# Designing a minibinder against a Pseudomonas DUF4265 protein

We start from an 81-residue minibinder set against a DUF4265 domain-containing protein from Pseudomonas, shown here as what may be a single domain. All structures and outcomes below are computed, and none has been measured.

Target sequence: MAPHSPSELRKLVFELVPDEDDYPPVASEAIWGIRLGPSEYRLDNTPWYVYGASKGDVVTAVARDGELIAKCVVRQGGHSTLRVYAEGDARKAKVVREITRRGGVCSVSSKCSLFAVDIPPDVAFAAIDDYLSGAVEDGEVEYEDACLQHPGIDRERVLECLSLPTLADIVAK

Starting binder: SEELFSEIIEELLKIFMLLSEEDKEEAIEALQEELEEAFENGEDDELIEAIYRLLKAFAGANGYDFPGEVVPPYNFSEIIR

Folding the sequences together gives this model.
């Protein structure tokens, strides 16, 4: 018999450094995590602005002023993350459907044309990437790599993704 | 009471699935706002977890994941590759 146990859900704050174009337009991003231990949390939703971390990754965090500040990824979960921009409700809906058909899971907001794509480890990265590449060529979307963990992705592309702003310890790899 | 809460979520999902697509989207957005507000107000862990479980159930039934908090509107024209 298990009595009602405390929630393991925690709000993890990732500190962000805007680039020369003031992107991202926020100083931090809060991501939901499930506590696995005293200082380790598994990310439970897909980051929108953070680079180098995906849903399913285990991160460390430290308490500071009543918040949990994420520090580094200590174990990758095998998910890759992309960010897609599709202007217009009809276009966005079509692109979300096409990604979903291919096994991707989209994190969307009705308030903007940007959305995040989670690609679970058992989903073919190329299926989604090939679709999105075609959509870029057709002028329908723009997209970027946020975190690439799937095997078989072009090495130069992975290295370029690793050069994006990220948690310091992840970059050291 | 965990058993009762799970039964309540199942019944709410039945109602949710009968909603129009527009009303489903509104329900999901309302739950996101409630979750963020509950966290900002320092509400009980039990309440926050309950809202989170319901939000995950509704979003998942509608085929989505959801942001960790509501993403503010801004100009997206220059963001990507």
């Amino acid at each position: 018999m298990a009595p009602h146990s405390p929630s393991e859900l925690r709000k993890l704050v990732f500190e962000l450094v805007p680039d020369e174009d003031d992107y991202p337009p926020v100083a931090s991003e809060a991501i939901w995590g499930i506590r696995l231990g005293p200082s380790e949390y598994r990310l439970d939703n897909t980051p929108w602005y953070v680079y180098g971390a995906s849903k399913g990754d285990v991160v460390t965090a430290v308490a500071r002023d009543g918040e949990l500040i994420a520090k580094c990824v200590v174990r990758q979960g095998g998910h890759s993350t992309l960010r897609v921009y599709a202007e217009g409700d009809a276009r966005k809906a079509k692109v979300v459907r096409e990604i979903t058909r291919r096994g991707g899971v989209c994190s969307v907001s009705s308030k903007c044309s940007l959305f995040a794509v989670d690609i679970p480890p058992d989903v073919a990265f190329a299926a989604i990437d090939d679709y999105l590449s075609g959509a870029v060529e057709d002028g329908e979307v723009e997209y970027e790599d946020a975190c690439l963990q799937h095997p078989g992705i072009d090495r130069e592309r992975v290295l370029e993704c690793l050069s994006l702003p990220t948690l310091a310890d992840i970059v050291a790899k | 009471s965990e058993e009762l809460f799970s039964e309540i979520i199942e019944e709410l999902l039945k109602i949710f699935m009968l909603l129009s697509e527009e009303d489903k989207e509104e329900a999901i957005e309302a739950l996101q706002e409630e979750l963020e507000e509950a966290f900002e107000n320092g509400e009980d862990d039990e309440l926050i977890e309950a809202i989170y479980r319901l939000l995950k159930a509704f979003a998942g039934a509608n085929g989505y994941d959801f942001p960790g908090e509501v993403v503010p509107p801004y100009n997206f024209s220059e963001i990507i590759r």

The binder sits on the target with two helices and a long C-terminal loop. From the helices, Leu35, Phe39 and Tyr52 gather around the target's Trp32. The loop runs past the target's Cys106 and Ser107, crosses its Trp48, and ends near its Tyr23 and Tyr85. Each mutant carries one or more swaps in the binder and is compared with the best design so far.

## 1. Mutant P67F

Pro67, in the binder's loop, rests against the target's Trp48. Here is what P67F does: it lowers predicted affinity, so we keep the starting design.

The mutant cannot be placed reliably on the target. A phenyl ring may be too bulky for the space beside that tryptophan.

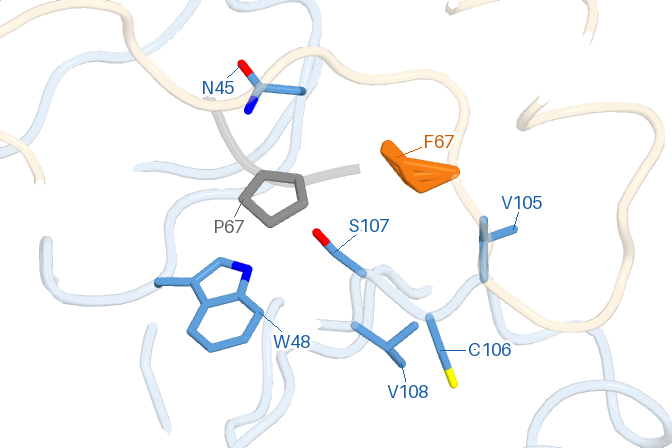
P67F near target Asn45, Trp48 and Ser107, with the old side chain gray, the new one orange and target residues blue. In every panel, a dashed line is a polar contact in that particular model; the description keeps to bonds found in a majority of the models.

## 2. Mutant D65A

The loop's Asp65 forms a salt bridge with target Lys55, hydrogen-bonds to target Thr46, and touches target Asn45 and Ser107. Its backbone pairs with that of target Cys106. It seems that D65A is unfavorable to predicted binding, and we set it aside.

No dependable pose emerges. Alanine can still make backbone hydrogen bonds, so the likely loss is the carboxylate and its polar contacts.

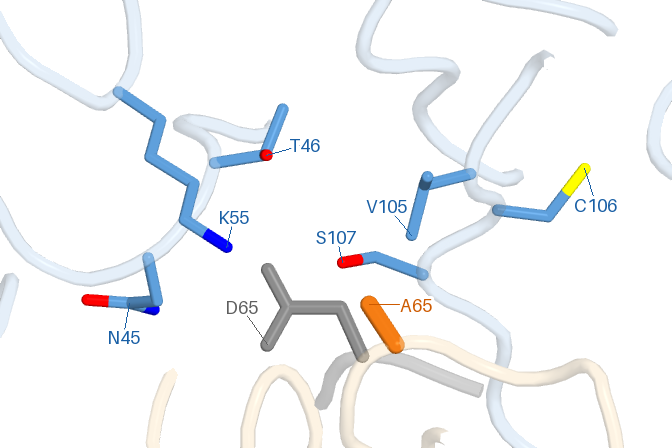
D65A with target Thr46, Lys55 and Cys106.

## 3. Mutant Y52V, Y64F, E69D

Tyr52, in helix 3, lies against target Leu9, Trp32 and Asp44, and hydrogen-bonds to the aspartate. In the loop, Tyr64 touches target Val96 and Val108, while Glu69 contacts target Ala30 and forms a salt bridge with target Lys11. Predicted binding after these swaps is far worse than that of the best design so far, which stays.

The binding mode becomes uncertain. Valine lacks tyrosine's reach, phenylalanine lacks its hydroxyl, and aspartate is shorter than glutamate, but we cannot tell which matters.

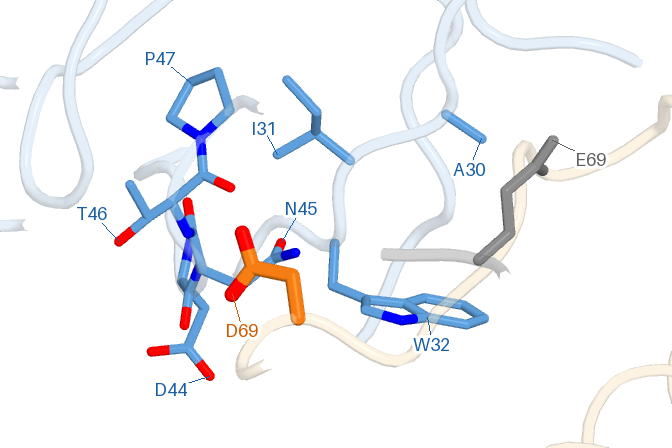
E69D with target Ala30, Trp32 and Asn45.

## 4. Mutant Y52A, Y64E, V71L

The same two tyrosines change, along with the loop's Val71, which touches target Trp48 and Tyr49. On the target, this trio is a probable impairment to modelled binding, and we drop it.

Again there is no trustworthy pose. Removing the ring at 52, putting a charge near the target's valines, or enlarging residue 71 could each contribute. Both mutants lacking Tyr52 fare poorly, though neither isolates it.

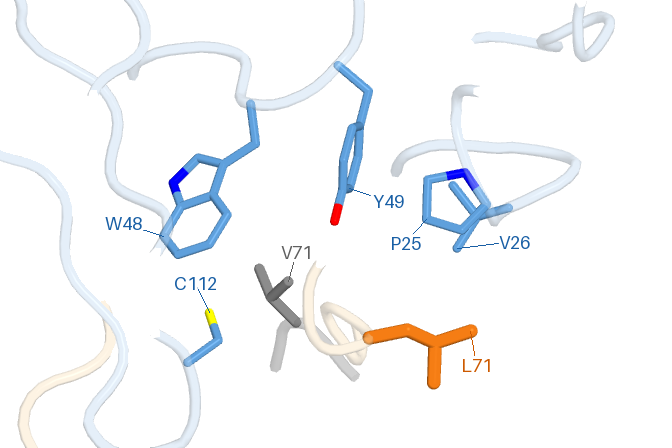
V71L with target Val26, Trp48 and Tyr49.

## 5. Mutant P67N

We return to Pro67, the binder's contact with target Trp48. What P67N is expected to do to binding is leave it about as is, so proline stays.

Asn67 still touches the tryptophan and adds a backbone hydrogen bond to target Ser107. Binder Lys56 gains a bond to the target's Asp44 backbone but nears the like-charged target Lys55, and binder Asp65 loses target Asn45 and Thr46. Taken with P67F, this suggests that compactness matters more here than proline's ring.

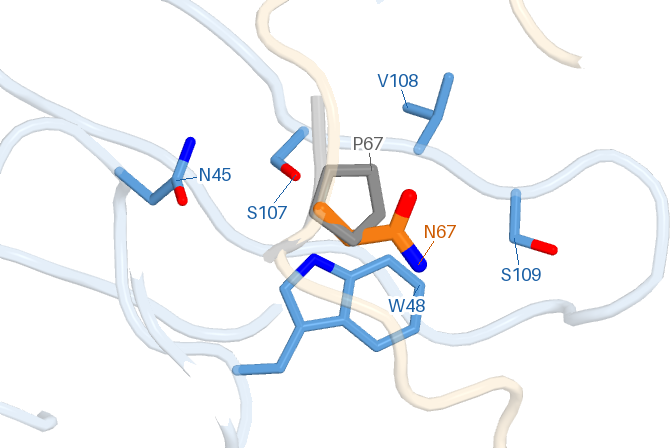
P67N with target Asn45, Trp48 and Ser107.

## 6. Mutant F39V, F66Q, R81F

Phe39, in helix 2, lies against target Arg10 and Trp32. The loop's Phe66 makes backbone hydrogen bonds to target Asn45 and Ser107, and the terminal Arg81 only grazes target Glu144. The predicted change in binding is essentially none, and the swaps are not kept.

The binder adopts a different pose, in which none of the new residues holds a lasting contact. The tie therefore says little about their roles in the original arrangement.

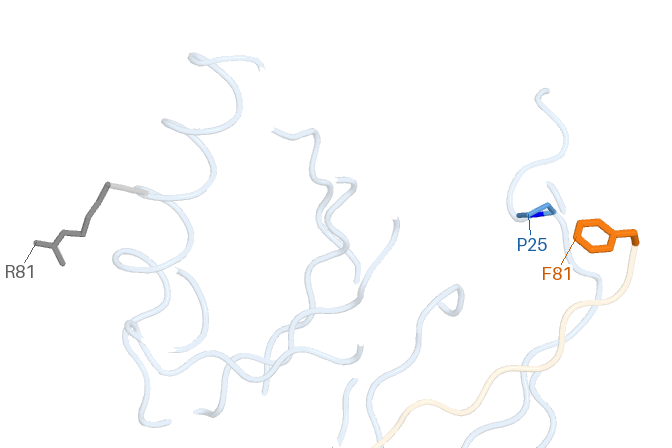
R81F with target Pro25.

## 7. Mutant K56Y

Lys56, in helix 3, forms a salt bridge with target Asp44. K56Y lowers predicted affinity, so lysine stays.

The model finds no convincing placement. Tyrosine is bulky and neutral, so it probably cannot replace the charge pairing with the aspartate.

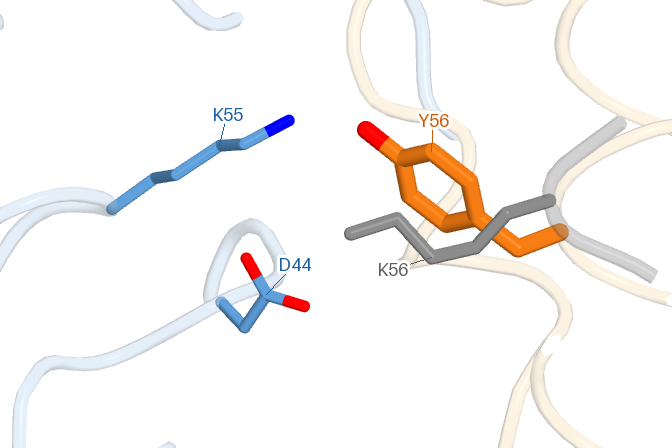
K56Y with target Asp44 and Lys55.

## 8. Mutant D65L

Binder Asp65, the partner of target Lys55 and Thr46, now becomes leucine. This swap appears unfavorable to computed binding and is discarded.

The pose is unresolved. Leucine branches much as aspartate does, yet falls short just as alanine did, suggesting that this site wants polarity or charge rather than filled space.

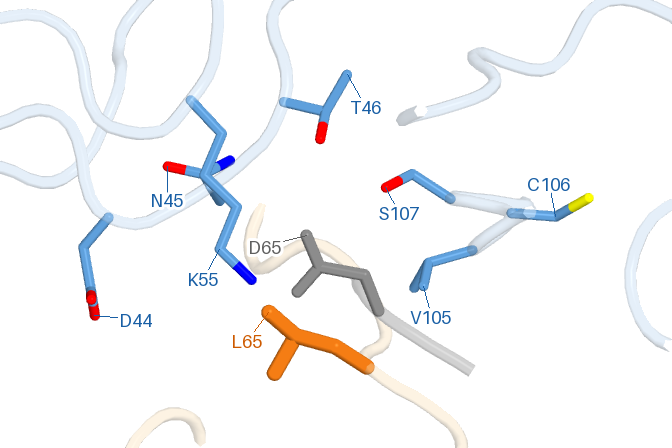
D65L with target Asn45, Thr46 and Lys55.

## 9. Mutant F66Y

Binder Phe66 engages target Asn45 and Ser107 through its backbone. Predicted binding after F66Y is worse than that of the best design so far, so phenylalanine remains.

No reliable complex results. Tyrosine offers the same backbone, so the known contacts do not explain this outcome.

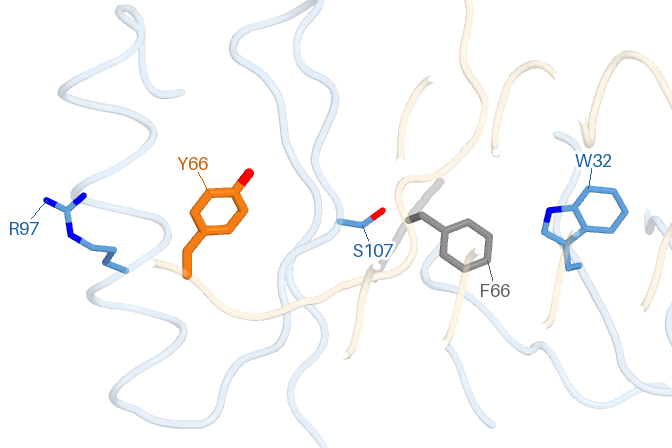
F66Y with target Trp32, Arg97 and Ser107.

## 10. Mutant G68D

The loop's Gly68 makes a backbone hydrogen bond to target Trp32. G68D is a probable impairment to predicted binding, and we leave it behind.

The mutant has no well-defined pose. Glycine fits tight spaces and adopts backbone angles that other residues resist, and either property may be needed here.

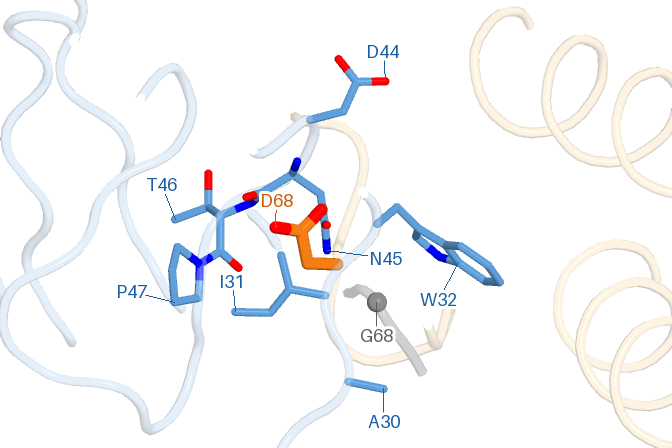
G68D with target Trp32, Asp44 and Asn45.

## 11. Mutant E25D, Y64L, F76Y

Glu25, in helix 2, has no consistent target contact. Tyr64 touches target Val96 and Val108, and the loop's Phe76 lies against target Tyr85 and Leu114. What these swaps do to predicted binding is strengthen it greatly. All three carry forward as the best design so far.

Asp25 likewise makes no consistent contact, while Leu64 sits against target Cys106 and Val108. Tyr76 keeps its old neighbors, adds target Cys112 and Tyr49, and hydrogen-bonds to the latter. Elsewhere, binder Ile48 reaches target Trp32, and binder Lys56 nears target Lys55. Binder Asp65 loses target Asn45 and Thr46, and binder Glu69 loses its salt bridge.

A better-fitting hydrophobic residue at 64 and an added hydroxyl at 76 are plausible explanations, but the credit belongs to the set.

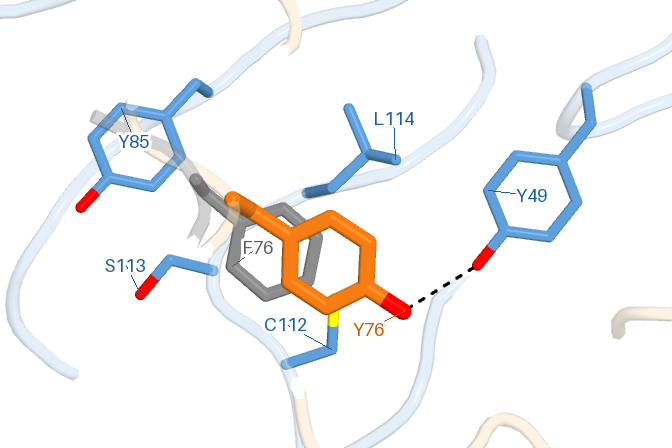
F76Y with target Tyr49, Tyr85, Cys112 and Leu114.

## 12. Mutant E69A

Binder Glu69 now touches target Glu29 and Ala30, and hydrogen-bonds to the alanine's backbone. The predicted change in binding for E69A is a large decrease, so glutamate stays.

The pose shifts, bringing Ala69 against target Lys11 and Trp32, and binder Pro67 against target Val108. Binder Phe66 loses its bond to target Asn45, and binder Ile48 and Glu49 lose contacts too. Glutamate's long polar side chain may hold the loop in register, which would also fit the earlier mutant containing E69D.

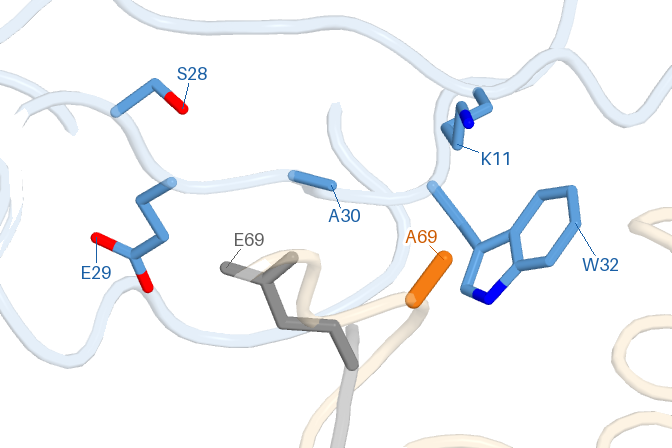
E69A with target Lys11, Glu29, Ala30 and Trp32.

## 13. Mutant F39Y

In the best design so far, binder Phe39 lies against target Lys11 and Trp32. Here is what F39Y does: it raises predicted affinity, and we carry it forward.

Tyr39 keeps both contacts, adds target Arg10, and hydrogen-bonds to the backbone of target Lys11. The hydroxyl probably supplies that bond while the ring preserves the packing. This apparently outweighs the loss of contacts from binder Ile48, Glu49 and Leu64 to target Trp32, Ser7 and Val108, respectively.

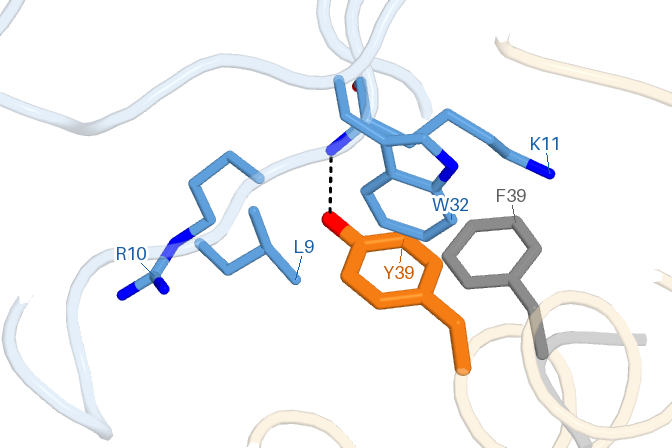
F39Y with target Arg10, Lys11 and Trp32.

## 14. Mutant E49Y, R53Q, I80P

In helix 3, Glu49 touches target Pro6, and Arg53 has no regular partner. Near the binder's end, Ile80 rests on target Tyr85. These swaps seem inconsequential for predicted binding and are not adopted.

The pose shifts. The binder's new Tyr49 touches target Pro6 and Ser7, Gln53 stays unengaged, and Pro80 meets target Pro25. Binder Asp45 gains a salt bridge with target Arg10 but approaches the like-charged target Glu8, while binder Asp65 loses its backbone pairing with target Val108. Such gains and losses may roughly cancel.

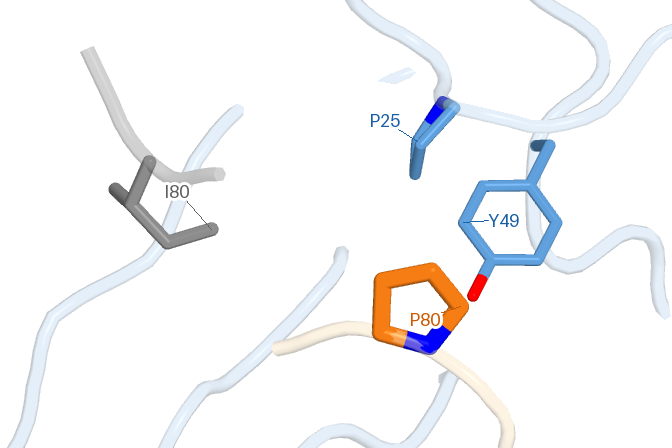
I80P with target Pro25 and Tyr49.

## 15. Mutant G68Y

Binder Gly68 still makes its backbone hydrogen bond to target Trp32. Predicted binding after G68Y is far worse than that of the best design so far, so glycine stays.

The binder takes a different pose, with Tyr68 only brushing target Cys106. Since both an acidic and an aromatic replacement fare poorly, the likely problem is having a sizable side chain here at all.

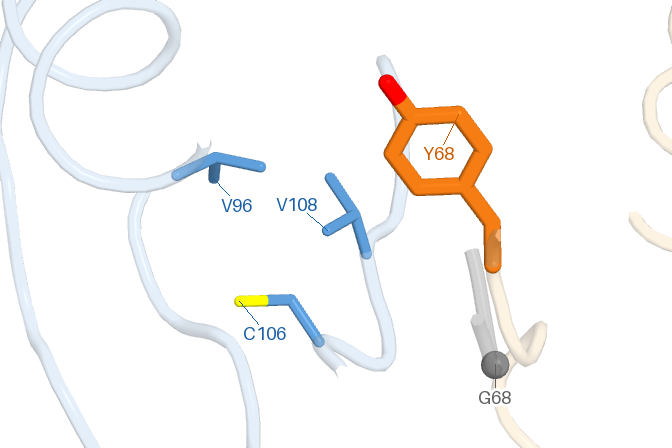
G68Y with target Val96, Cys106 and Val108.

## 16. Mutant E29V, F66S, Y76L

Glu29, in the binder's helix 2, hydrogen-bonds to target Ser110, and Phe66 makes its backbone bonds to target Asn45 and Ser107. Tyr76 lies against target Tyr85, Cys112 and Leu114, though its bond to target Tyr49 is no longer seen. This trio is a probable large impairment to modelled binding, and we drop it.

The pose shifts, and none of the new residues keeps a stable contact. Binder Leu35 leaves target Trp32, and binder Tyr39 leaves target Arg10. New hydrogen bonds, including one from binder Glu36 to target Ser109, apparently do not compensate. No single swap can be blamed.

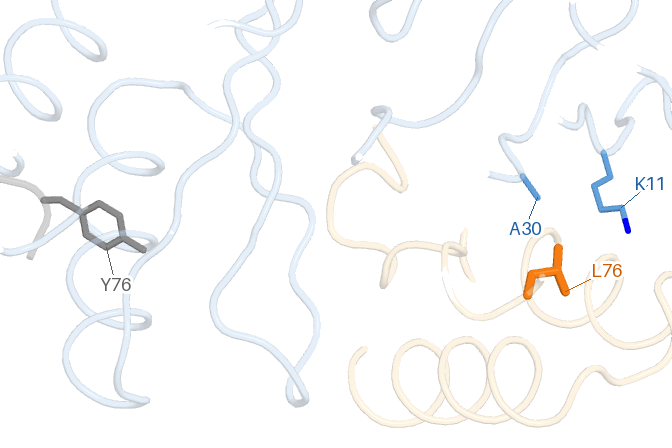
Y76L with target Lys11 and Ala30.

## The overall best design

Mutant 13 is the overall best, carrying E25D, F39Y, Y64L and F76Y. It is predicted to bind far better than the start, with a confidently modelled interface.

Final binder: SEELFSEIIEELLKIFMLLSEEDKDEAIEALQEELEEAYENGEDDELIEAIYRLLKAFAGANGLDFPGEVVPPYNYSEIIR

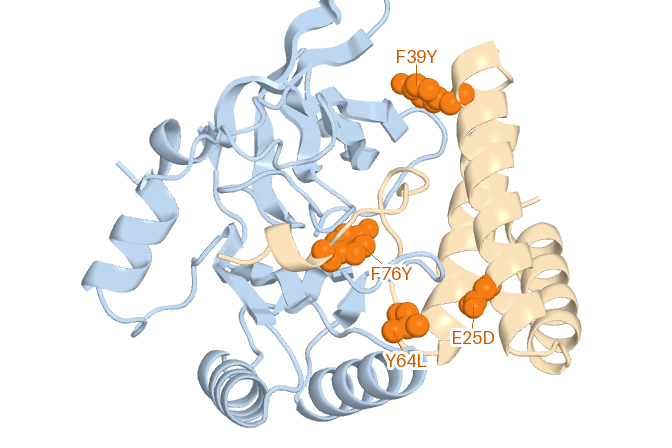
The final complex, with the target pale blue, the binder pale orange and side chains that differ from the start as orange spheres.

## What this target wants from a binder

On the binder's helices, the predictions favor hydrophobic packing around target Trp32 from Leu35, Tyr39 and Tyr52. Tyrosine at 39 is the one improvement shown by a single swap, and it also bonds to the target's backbone. A positive charge at 56 suits target Asp44.

In the binder's loop, they favor an acid at 65 facing target Lys55, phenylalanine at 66, a compact residue at 67, glycine at 68 and glutamate at 69. Leu64 beside target Cys106 and Tyr76 against target Tyr85, Cys112 and Leu114 are supported only as a set with Asp25.

The predictions argue against bulk at 67, sizable side chains at 68, nonpolar replacements at 65 or 69, and tyrosine at 56 or 66. More tentatively, they also discourage shrinking the binder's Tyr52.